# Designing a minibinder for a DinB-like protein

The target is a DinB-like domain-containing protein from Thermaceae.

Target sequence: MDTTALLSWLETQPSALTLILKAPPEALDAHPIPEKWSARQNLAHLGRFHQVFLARLEQILTVDNPHLVSRTPENDPDLAAWMELPVPEIIARMKGLRSQIVQRLRDLPEEKWARTGVHPLFGPMDIGELLEHFLVHEGHHLYVALQRSRGH

Starting binder: QDEEDDEEYIEFLKHLLELFKRERDAMRRRGIRYEGPDDDEDDDFISEEQLTRMIEDLEEAIKEAEEEMKKR

The two are predicted to dock like this:
């Protein structure tokens, strides 16, 4: 996918939050599937993942072909802090991080898009591939959050 | 109002369907087979198997949503 299309999706995909936020606060905190995250917890995870992506982007821009660390929810104390936040605070922080990511990528010279980092499972990934993966991961959790917000 | 919400929902699902199909094709071209847990809360990866399940779920959800709009 070319970088123009990726940047367009990066800017438009968050509009899904309007669909999720139509649910009342109690629905966002509910666990329709008891062993799975609530809608709020999925959004908190996405907020944390914006920090992870931004950090990975800065690594790639400052270190040649760095090894990217895979974060799991179990081993991430920063996720625990996000999980304590109410939905309005999650959204406000996520939007701020999103703006930083968008600005950094829009200011990025075209030749820098070819820079790579090493993903533990997928091997070398350039910035475009990493962004596409970020959008896929985000899309998954947005869909799950939407389903949870509707009682599924 | 409800029709605009339904259209927004369907548009979002179709966007995701395109995105996930593109990622699955890319994973198949690379020959990477990740067999991680079937836990949608676990990490920053989505396996090809999980993508396939999500694609199937999205196709069904779109079909159902379009059918519900027709009943109006």
């Amino acid at each position: 996918m070319d970088t123009t299309a990726l940047l367009s999706w990066l800017e438009t995909q968050p509009s899904a939050l309007t669909l999720i936020l139509k649910a009342p606060p109690e629905a966002l905190d509910a666990h329709p599937i008891p062993e799975k995250w609530s809608a709020r917890q999925n959004l908190a995870h996405l907020g944390r993942f914006h920090q992870v992506f931004l950090a990975r982007l800065e690594q790639i821009l400052t270190v040649d072909n760095p090894h990217l660390v895979s974060r799991t929810p179990e081993n991430d104390p920063d996720l625990a802090a996000w999980m304590e936040l109410p939905v309005p605070e999650i959204i406000a922080r996520m939007k701020g991080l999103r703006s930083q990511i968008v600005q950094r990528l829009r200011d990025l010279p075209e030749e820098k898009w070819a820079r790579t980092g090493v993903h533990p499972l997928f091997g070398p990934m350039d910035i475009g591939e990493l962004l596409e993966h970020f959008l896929v991961h985000e899309g998954h959790h947005l869909y799950v959050a939407l389903q949870r917000s509707r009682g599924h | 109002q409800d029709e605009e919400d339904d259209e927004e929902y369907i548009e979002f699902l179709k966007h995701l369907l395109e995105l996930f199909k593109r990622e699955r094709d890319a994973m198949r071209r690379r020959g990477i087979r990740y067999e991680g847990p079937d836990d949608d809360e676990d990490d920053d990866f989505i396996s090809e198997e999980q993508l396939t399940r999500m694609i199937e779920d999205l196709e069904e959800a779109i079909k159902e949503a379009e059918e519900e709009m027709k009943k109006r």

All structures and effects described here are a model's predictions, plausible but not checked by experiment.

## The first helix's tip and the loop

The first candidate swaps Asp5Glu in the binder, where aspartate forms a salt bridge with the target's Lys22. Predicted affinity is essentially unchanged, so the starting design remains the template, the best so far on which candidates are built. Glutamate keeps the bridge and adds one to target Arg150, perhaps too exposed to matter.

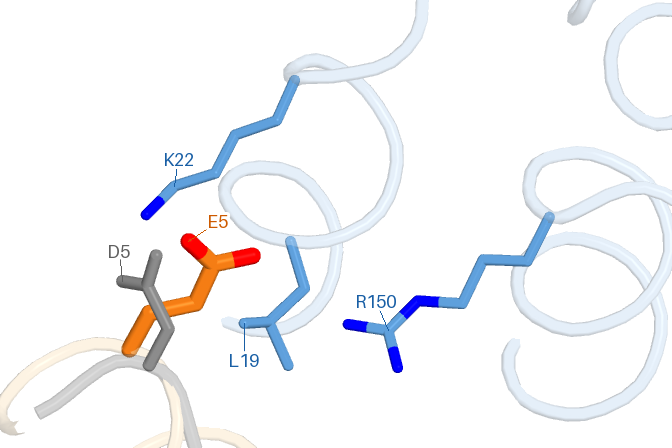
Asp5Glu near target Lys22 and Arg150, with the old side chain gray, the new one orange and target residues blue. Each close-up shows one of several predicted models, with close polar atoms joined by dashes; some don't hold up in repeat predictions, and the text doesn't count them.

Glu41Arg replaces a loop residue that rests against target Lys36 and Trp37 and hydrogen-bonds to the latter's backbone. It scores level with the template and is set aside. Arginine only grazes target Lys36 and His141, suggesting the old contacts contribute little.

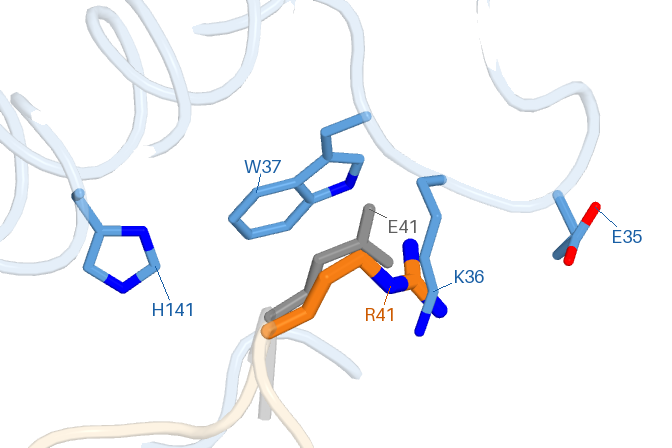
Glu41Arg beside target Lys36, Trp37 and His141.

Ile46Tyr alters a loop residue lying on target Val136 and His140. The predicted effect is positive, and this becomes the template. Tyrosine keeps both contacts and adds target His137, so its broad ring probably covers this histidine-rich surface more fully.

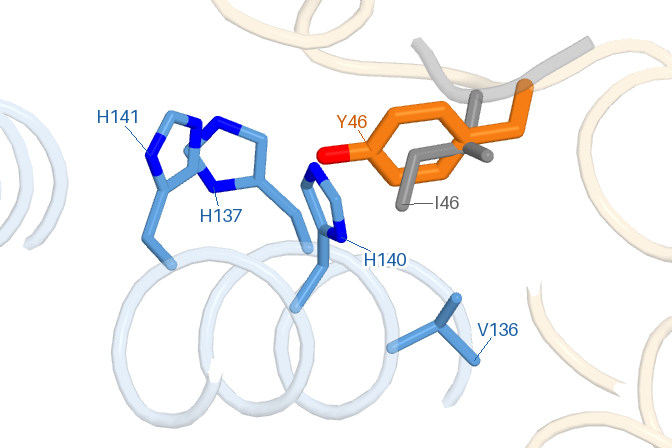
Ile46Tyr with target Val136, His137 and His140.

Next come Arg30Leu, Asp44Leu and Phe45Met together. Arg30 pairs with target Glu129, Asp44 pairs with target Arg56, and Phe45 sits among target His119, Phe122, Met125 and His133. The candidate scores below the template. Neither leucine holds a contact, and methionine retains only Phe122. Losing two salt bridges is a plausible cause.

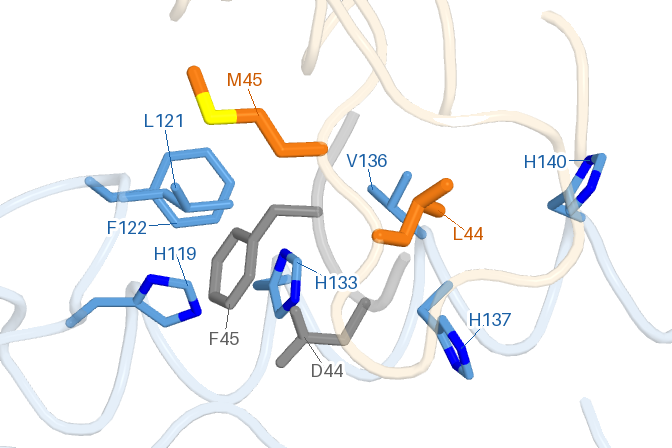
Phe45Met and Asp44Leu near target His119, Phe122 and His133.

Another candidate combines Glu23Tyr, Glu41Tyr and Asp44Asn. Glu23 hydrogen-bonds to target His133, close to the like-charged Glu132; Glu41 now only brushes the target; Asp44 bridges to target Arg56. Predicted affinity is lower. Both tyrosines find packing, but Tyr23 lacks the hydrogen bond, and Asn44 trades its salt bridge for a backbone bond to His133. Either loss could be responsible.

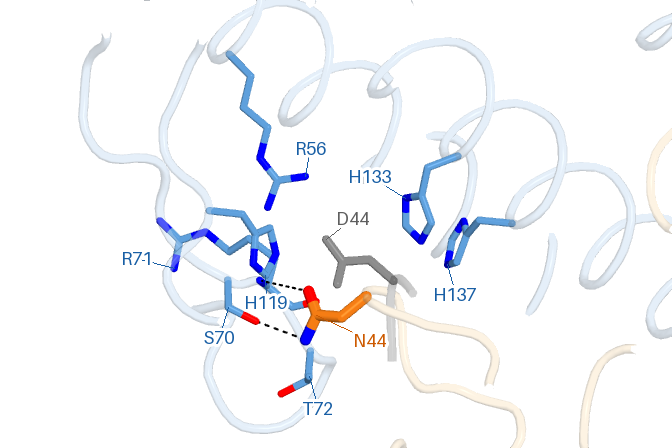
Asp44Asn near target Arg56 and His133.

## Along the first helix

Glu23Ile alone tests the residue that bonds to target His133 and touches Val136. By the model, this candidate is less likely to bind. Isoleucine lies against target Glu132 and Val136 but leaves His133, suggesting that polar contact is worth more here than relieving charge repulsion.

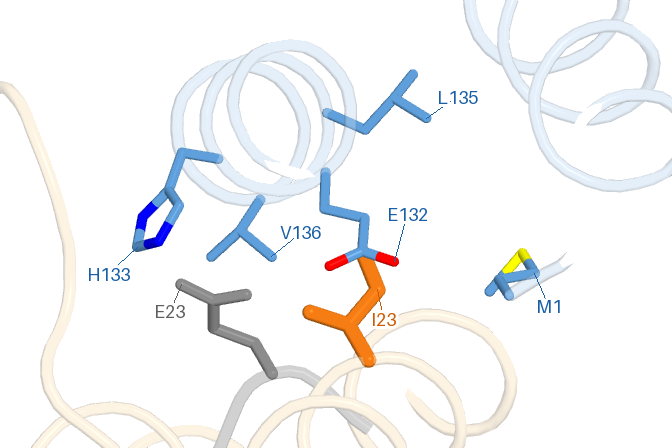
Glu23Ile with target Glu132, His133 and Val136.

Asp5Glu returns alongside Leu19Ile and Asp40Trp. Asp5 pairs with target Lys22, the binder's Leu19 nestles against target Trp9, Leu135 and Val136, and Asp40 skims target His141. The predicted effect is negative. Glu5 again adds target Arg150, Trp40 hardly reaches the target, and Ile19 keeps only Trp9. Thinner hydrophobic packing may contribute.

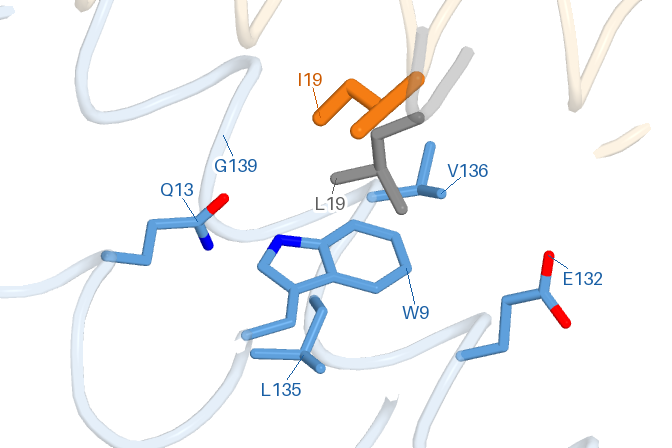
Leu19Ile facing target Trp9, Leu135 and Val136.

Tyr9Asp, Leu13Gly and Asp42Glu arrive together. Tyr9 contacts target Leu146, Gln147 and Arg150, Leu13 leans on target Tyr143, and Asp42 grazes target Thr72 and Pro73. The set is expected to hurt. Asp9 bridges to Arg150, Gly13 touches nothing steadily, and Glu42 stays peripheral. One salt bridge probably cannot repay the lost packing, and glycine tends to destabilize helices.

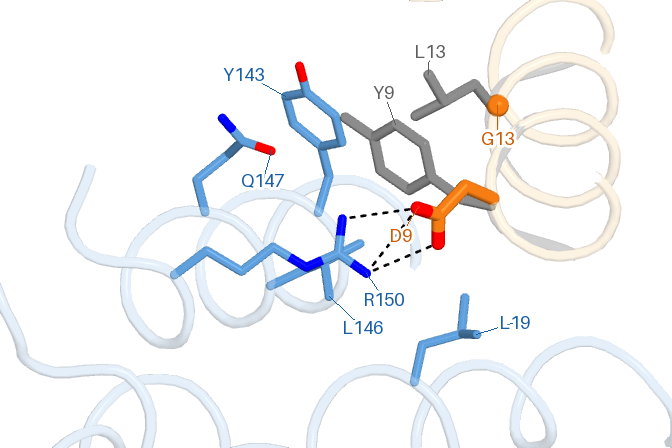
Tyr9Asp and Leu13Gly opposite target Tyr143, Leu146 and Arg150.

The next swaps are Glu8Asp, Leu16Gln and Arg30Trp. Glu8 touches the target's Leu19, Leu16 covers target Gly139 and Tyr143, and Arg30 pairs with target Glu129. Predicted affinity is far lower. Asp8 and Trp30 lose their contacts, while Gln16 bonds to the backbone of target Val136 but leaves Tyr143. A polar group in this hydrophobic stretch may be costly, though its share is not isolated.

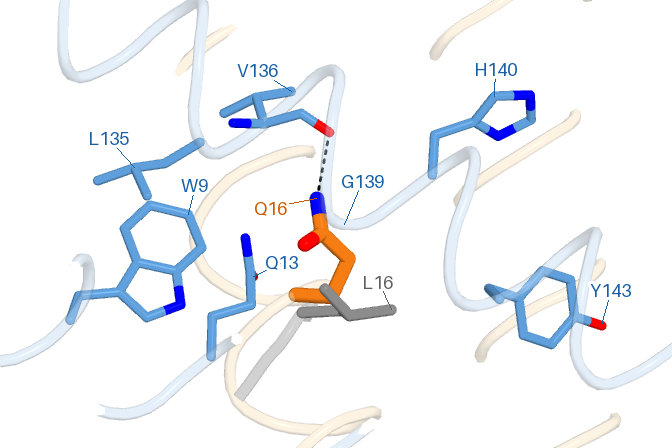
Leu16Gln among target Val136, Gly139 and Tyr143.

## Around the target's Phe122

Phe45Ser removes the ring lying among target His119, Phe122, Met125 and His133. The predicted effect is neutral, and the template stays. Serine keeps only Phe122, so the contacts do not explain this tolerance.

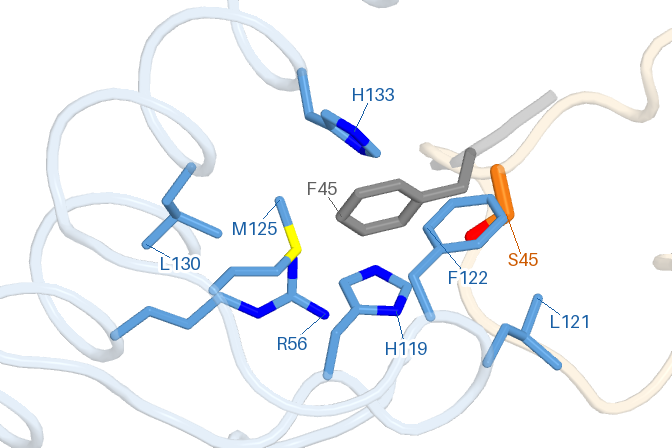
Phe45Ser near target His119, Phe122, Met125 and His133.

The same swap is then joined by His15Asn and Met27Val. His15 touches target Trp9 and hydrogen-bonds to Gln13, while Met27 skims target Phe122. This too scores about even with the template. Asn15 retains Trp9, Val27 has no stable partner, and Ser45 again holds Phe122. New polar contacts elsewhere may offset the losses.

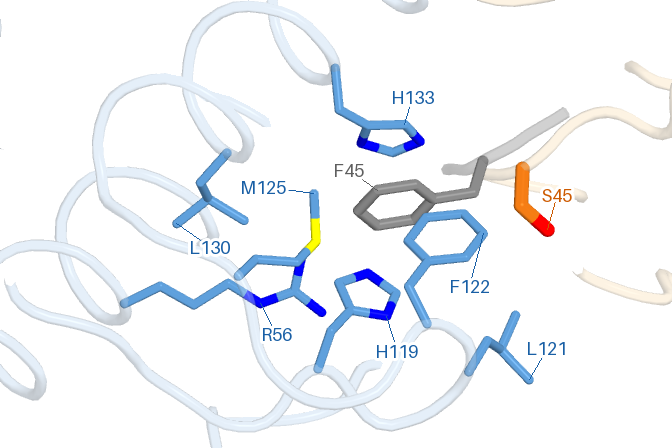
Phe45Ser in the combined candidate, with target Phe122, Met125 and His133.

## Facing the target's Trp9 and Val136

Leu19Ile, Glu23Lys and Met27Ala change the residues that respectively meet target Trp9, Leu135 and Val136, bond to target His133, and graze target Phe122. The candidate scores far below the template. Ile19 keeps only Trp9, Ala27 is out of reach, and Lys23 forms no bridge with target Glu132 despite its opposite charge. Weakening neighboring helical turns together probably loosens the patch.

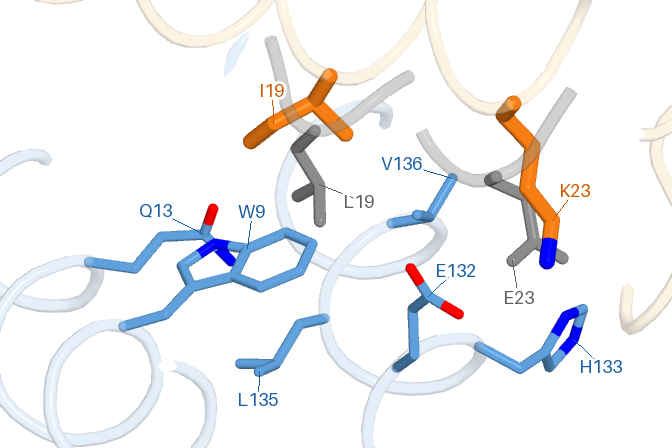
Leu19Ile and Glu23Lys near target Trp9, Glu132 and Val136.

Glu18Asp, Leu19Tyr and Asp42Asn follow. Glu18 and Leu19 share target Trp9, with Leu19 also reaching Leu135 and Val136; Asp42 is marginal. The predicted effect is strongly negative. Asp18 loses Trp9, Asn42 remains marginal, and Tyr19 contacts target Met1 and Trp9 only. The ring may not fit where leucine sat.

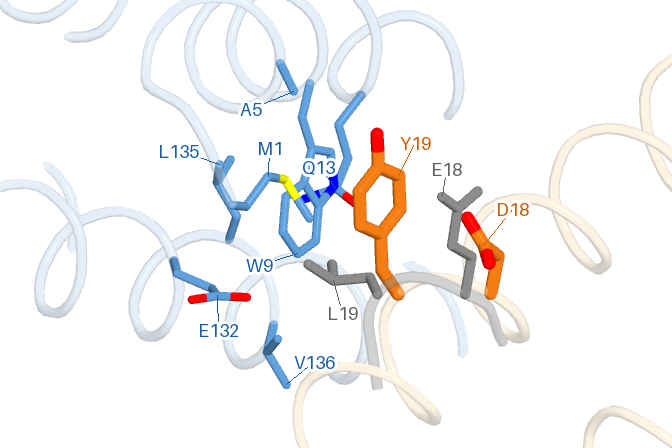
Leu19Tyr and Glu18Asp around target Met1, Trp9 and Leu135.

Leu19Val, Glu23Ile and Glu41Gln replace that same leucine, the partner of target His133, and a loosely touching loop residue. Predicted affinity barely moves, and the template stands. Val19 keeps only target Trp9, and Gln41 has no lasting contact. Ile23, unfavorable alone, now also reaches Trp9, perhaps using room left by the smaller valine.

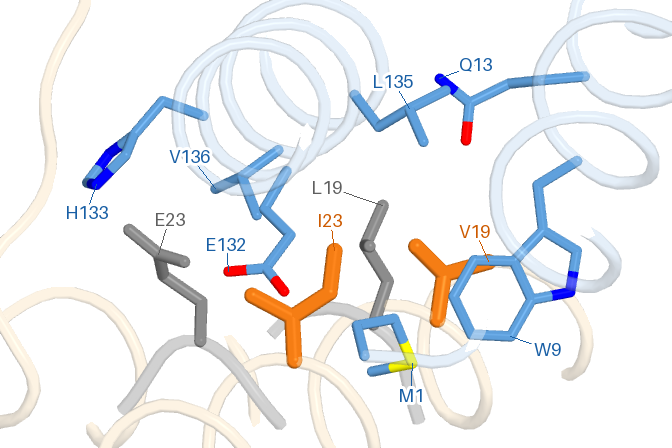
Glu23Ile and Leu19Val with target Trp9, Glu132 and Val136.

Glu23Ile appears again with Leu19His and Ala61Gln. Beside the leucine's hydrophobic contacts and the glutamate's hydrogen bond, this alters a second-helix alanine that skims target Tyr143. The model finds binding much less likely. His19 holds only target Trp9, Ile23 does not reach it, and Gln61 remains peripheral. Polar histidine probably suits this greasy site poorly.

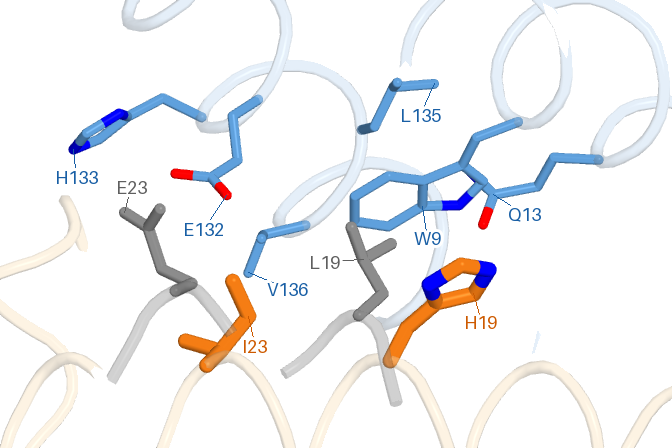
Glu23Ile and Leu19His beside target Trp9, Leu135 and Val136.

## The target's Glu129 and Glu132

Glu23Gln, Ala26Arg and Asp44Glu come as a set. Glu23 sits close to target Glu132, Ala26 has no steady contact, and Asp44 meets target Phe49 and Arg56. These swaps are expected to help, and the candidate becomes the template. Gln23 hydrogen-bonds to both Glu132 and His133 on the target, Arg26 bridges to Glu129 and Glu132, and Glu44 preserves the old contacts. Better charge matching is the likely reason, though no single swap can be credited.

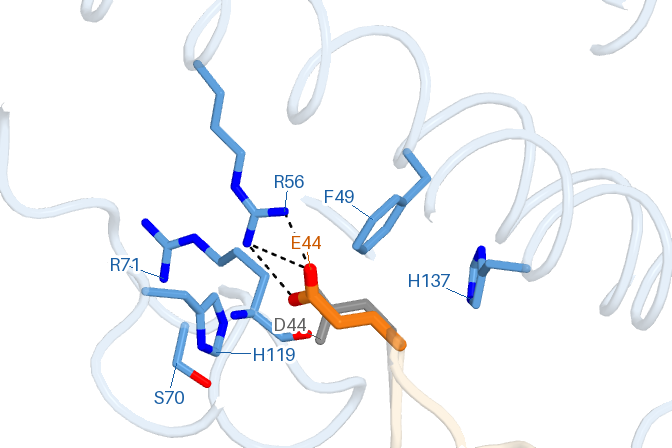
Asp44Glu with target Phe49 and Arg56.

## The loop beside the target's Trp37

In this template, Glu41 touches target Lys36 and Trp37 and bonds to the latter's backbone. Glu41Gln leaves predicted affinity about the same and is not kept. Glutamine reproduces those contacts, so the charge seems dispensable.

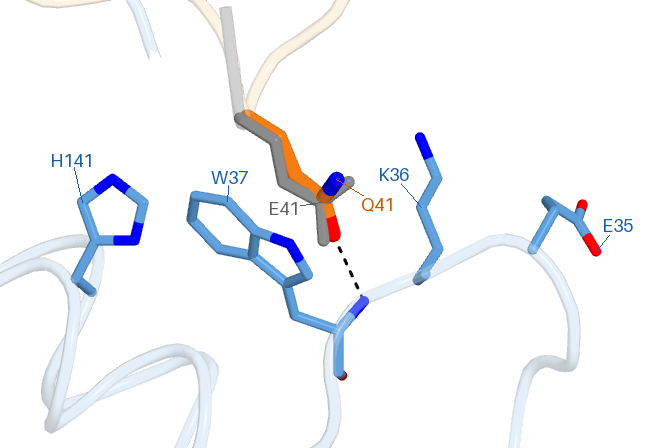
Glu41Gln beside target Lys36 and Trp37.

Glu41Gln is next combined with Glu8Leu and Asp42Ala. Glu8 rests on the target's Leu19, and Asp42 lies near the like-charged target Glu74. The candidate scores above the template and replaces it. Leu8 covers target Thr18 and Leu19, Ala42 meets target Pro73, and Gln41 holds Trp37. Since Glu41Gln alone is neutral, added hydrophobic contact, reduced repulsion or both probably explain the gain.

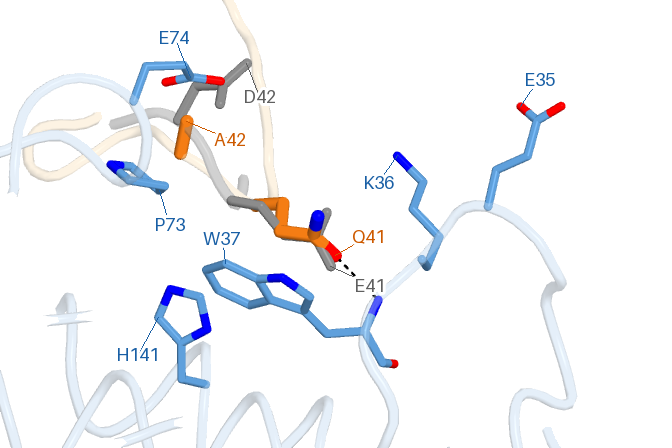
Glu41Gln and Asp42Ala near target Trp37, Pro73 and Glu74.

Gln41Phe replaces the residue bonded to the backbone of target Trp37. Predicted affinity is lower. Phenylalanine leaves Trp37 and just brushes target His140, and the binder's Asp40 loses its backbone bond to that histidine. Since arginine earlier gives up Trp37 without penalty, a wider loop disturbance may be the cause.

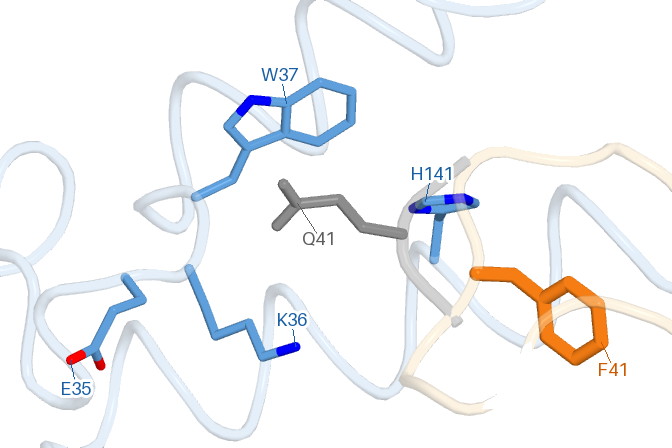
Gln41Phe near target Lys36 and Trp37.

## What the target wants

The best design carries Glu8Leu, Glu23Gln, Ala26Arg, Glu41Gln, Asp42Ala, Asp44Glu and Ile46Tyr. It scores far above the start, with a confidently predicted interface.

Final binder: QDEEDDELYIEFLKHLLELFKRQRDRMRRRGIRYEGPDDDQADEFYSEEQLTRMIEDLEEAIKEAEEEMKKR

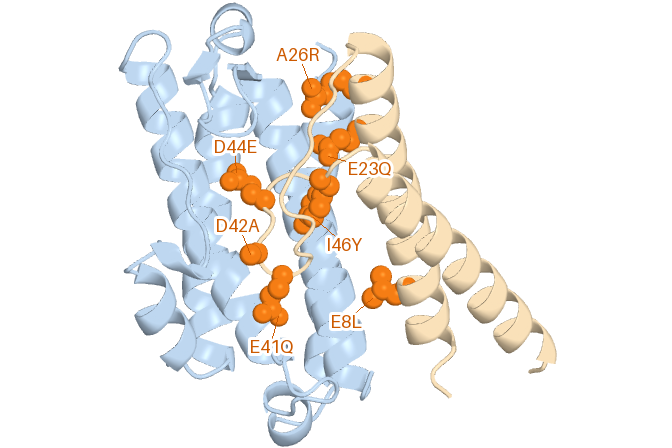
The final complex, with the target pale blue, the binder pale orange and changed side chains as orange spheres.

The predictions favor a hydrophobic face on the first helix. Binder Leu8, Tyr9, Phe12, Leu13, Leu16, Leu19 and Phe20 cover a surface including target Trp9, Leu19, Val136, Tyr143 and Leu146, although Phe12 and Phe20 are never varied. Leucine is the safest choice at binder position 19, with valine tolerated in one combination.

Facing target Glu129, Glu132 and His133, the model prefers a neutral hydrogen-bonding residue at binder position 23 and arginines at 26 and 30. In the loop, it favors tyrosine at 46, an acid at 44 for target Arg56, and a small uncharged residue at 42, while 45 tolerates serine.

The predictions argue against phenylalanine at 41 and isoleucine alone at 23. Judging from combined swaps, they also discourage polar residues or glycine in the hydrophobic face, rings at 19, and giving up the salt bridges at 30 and 44.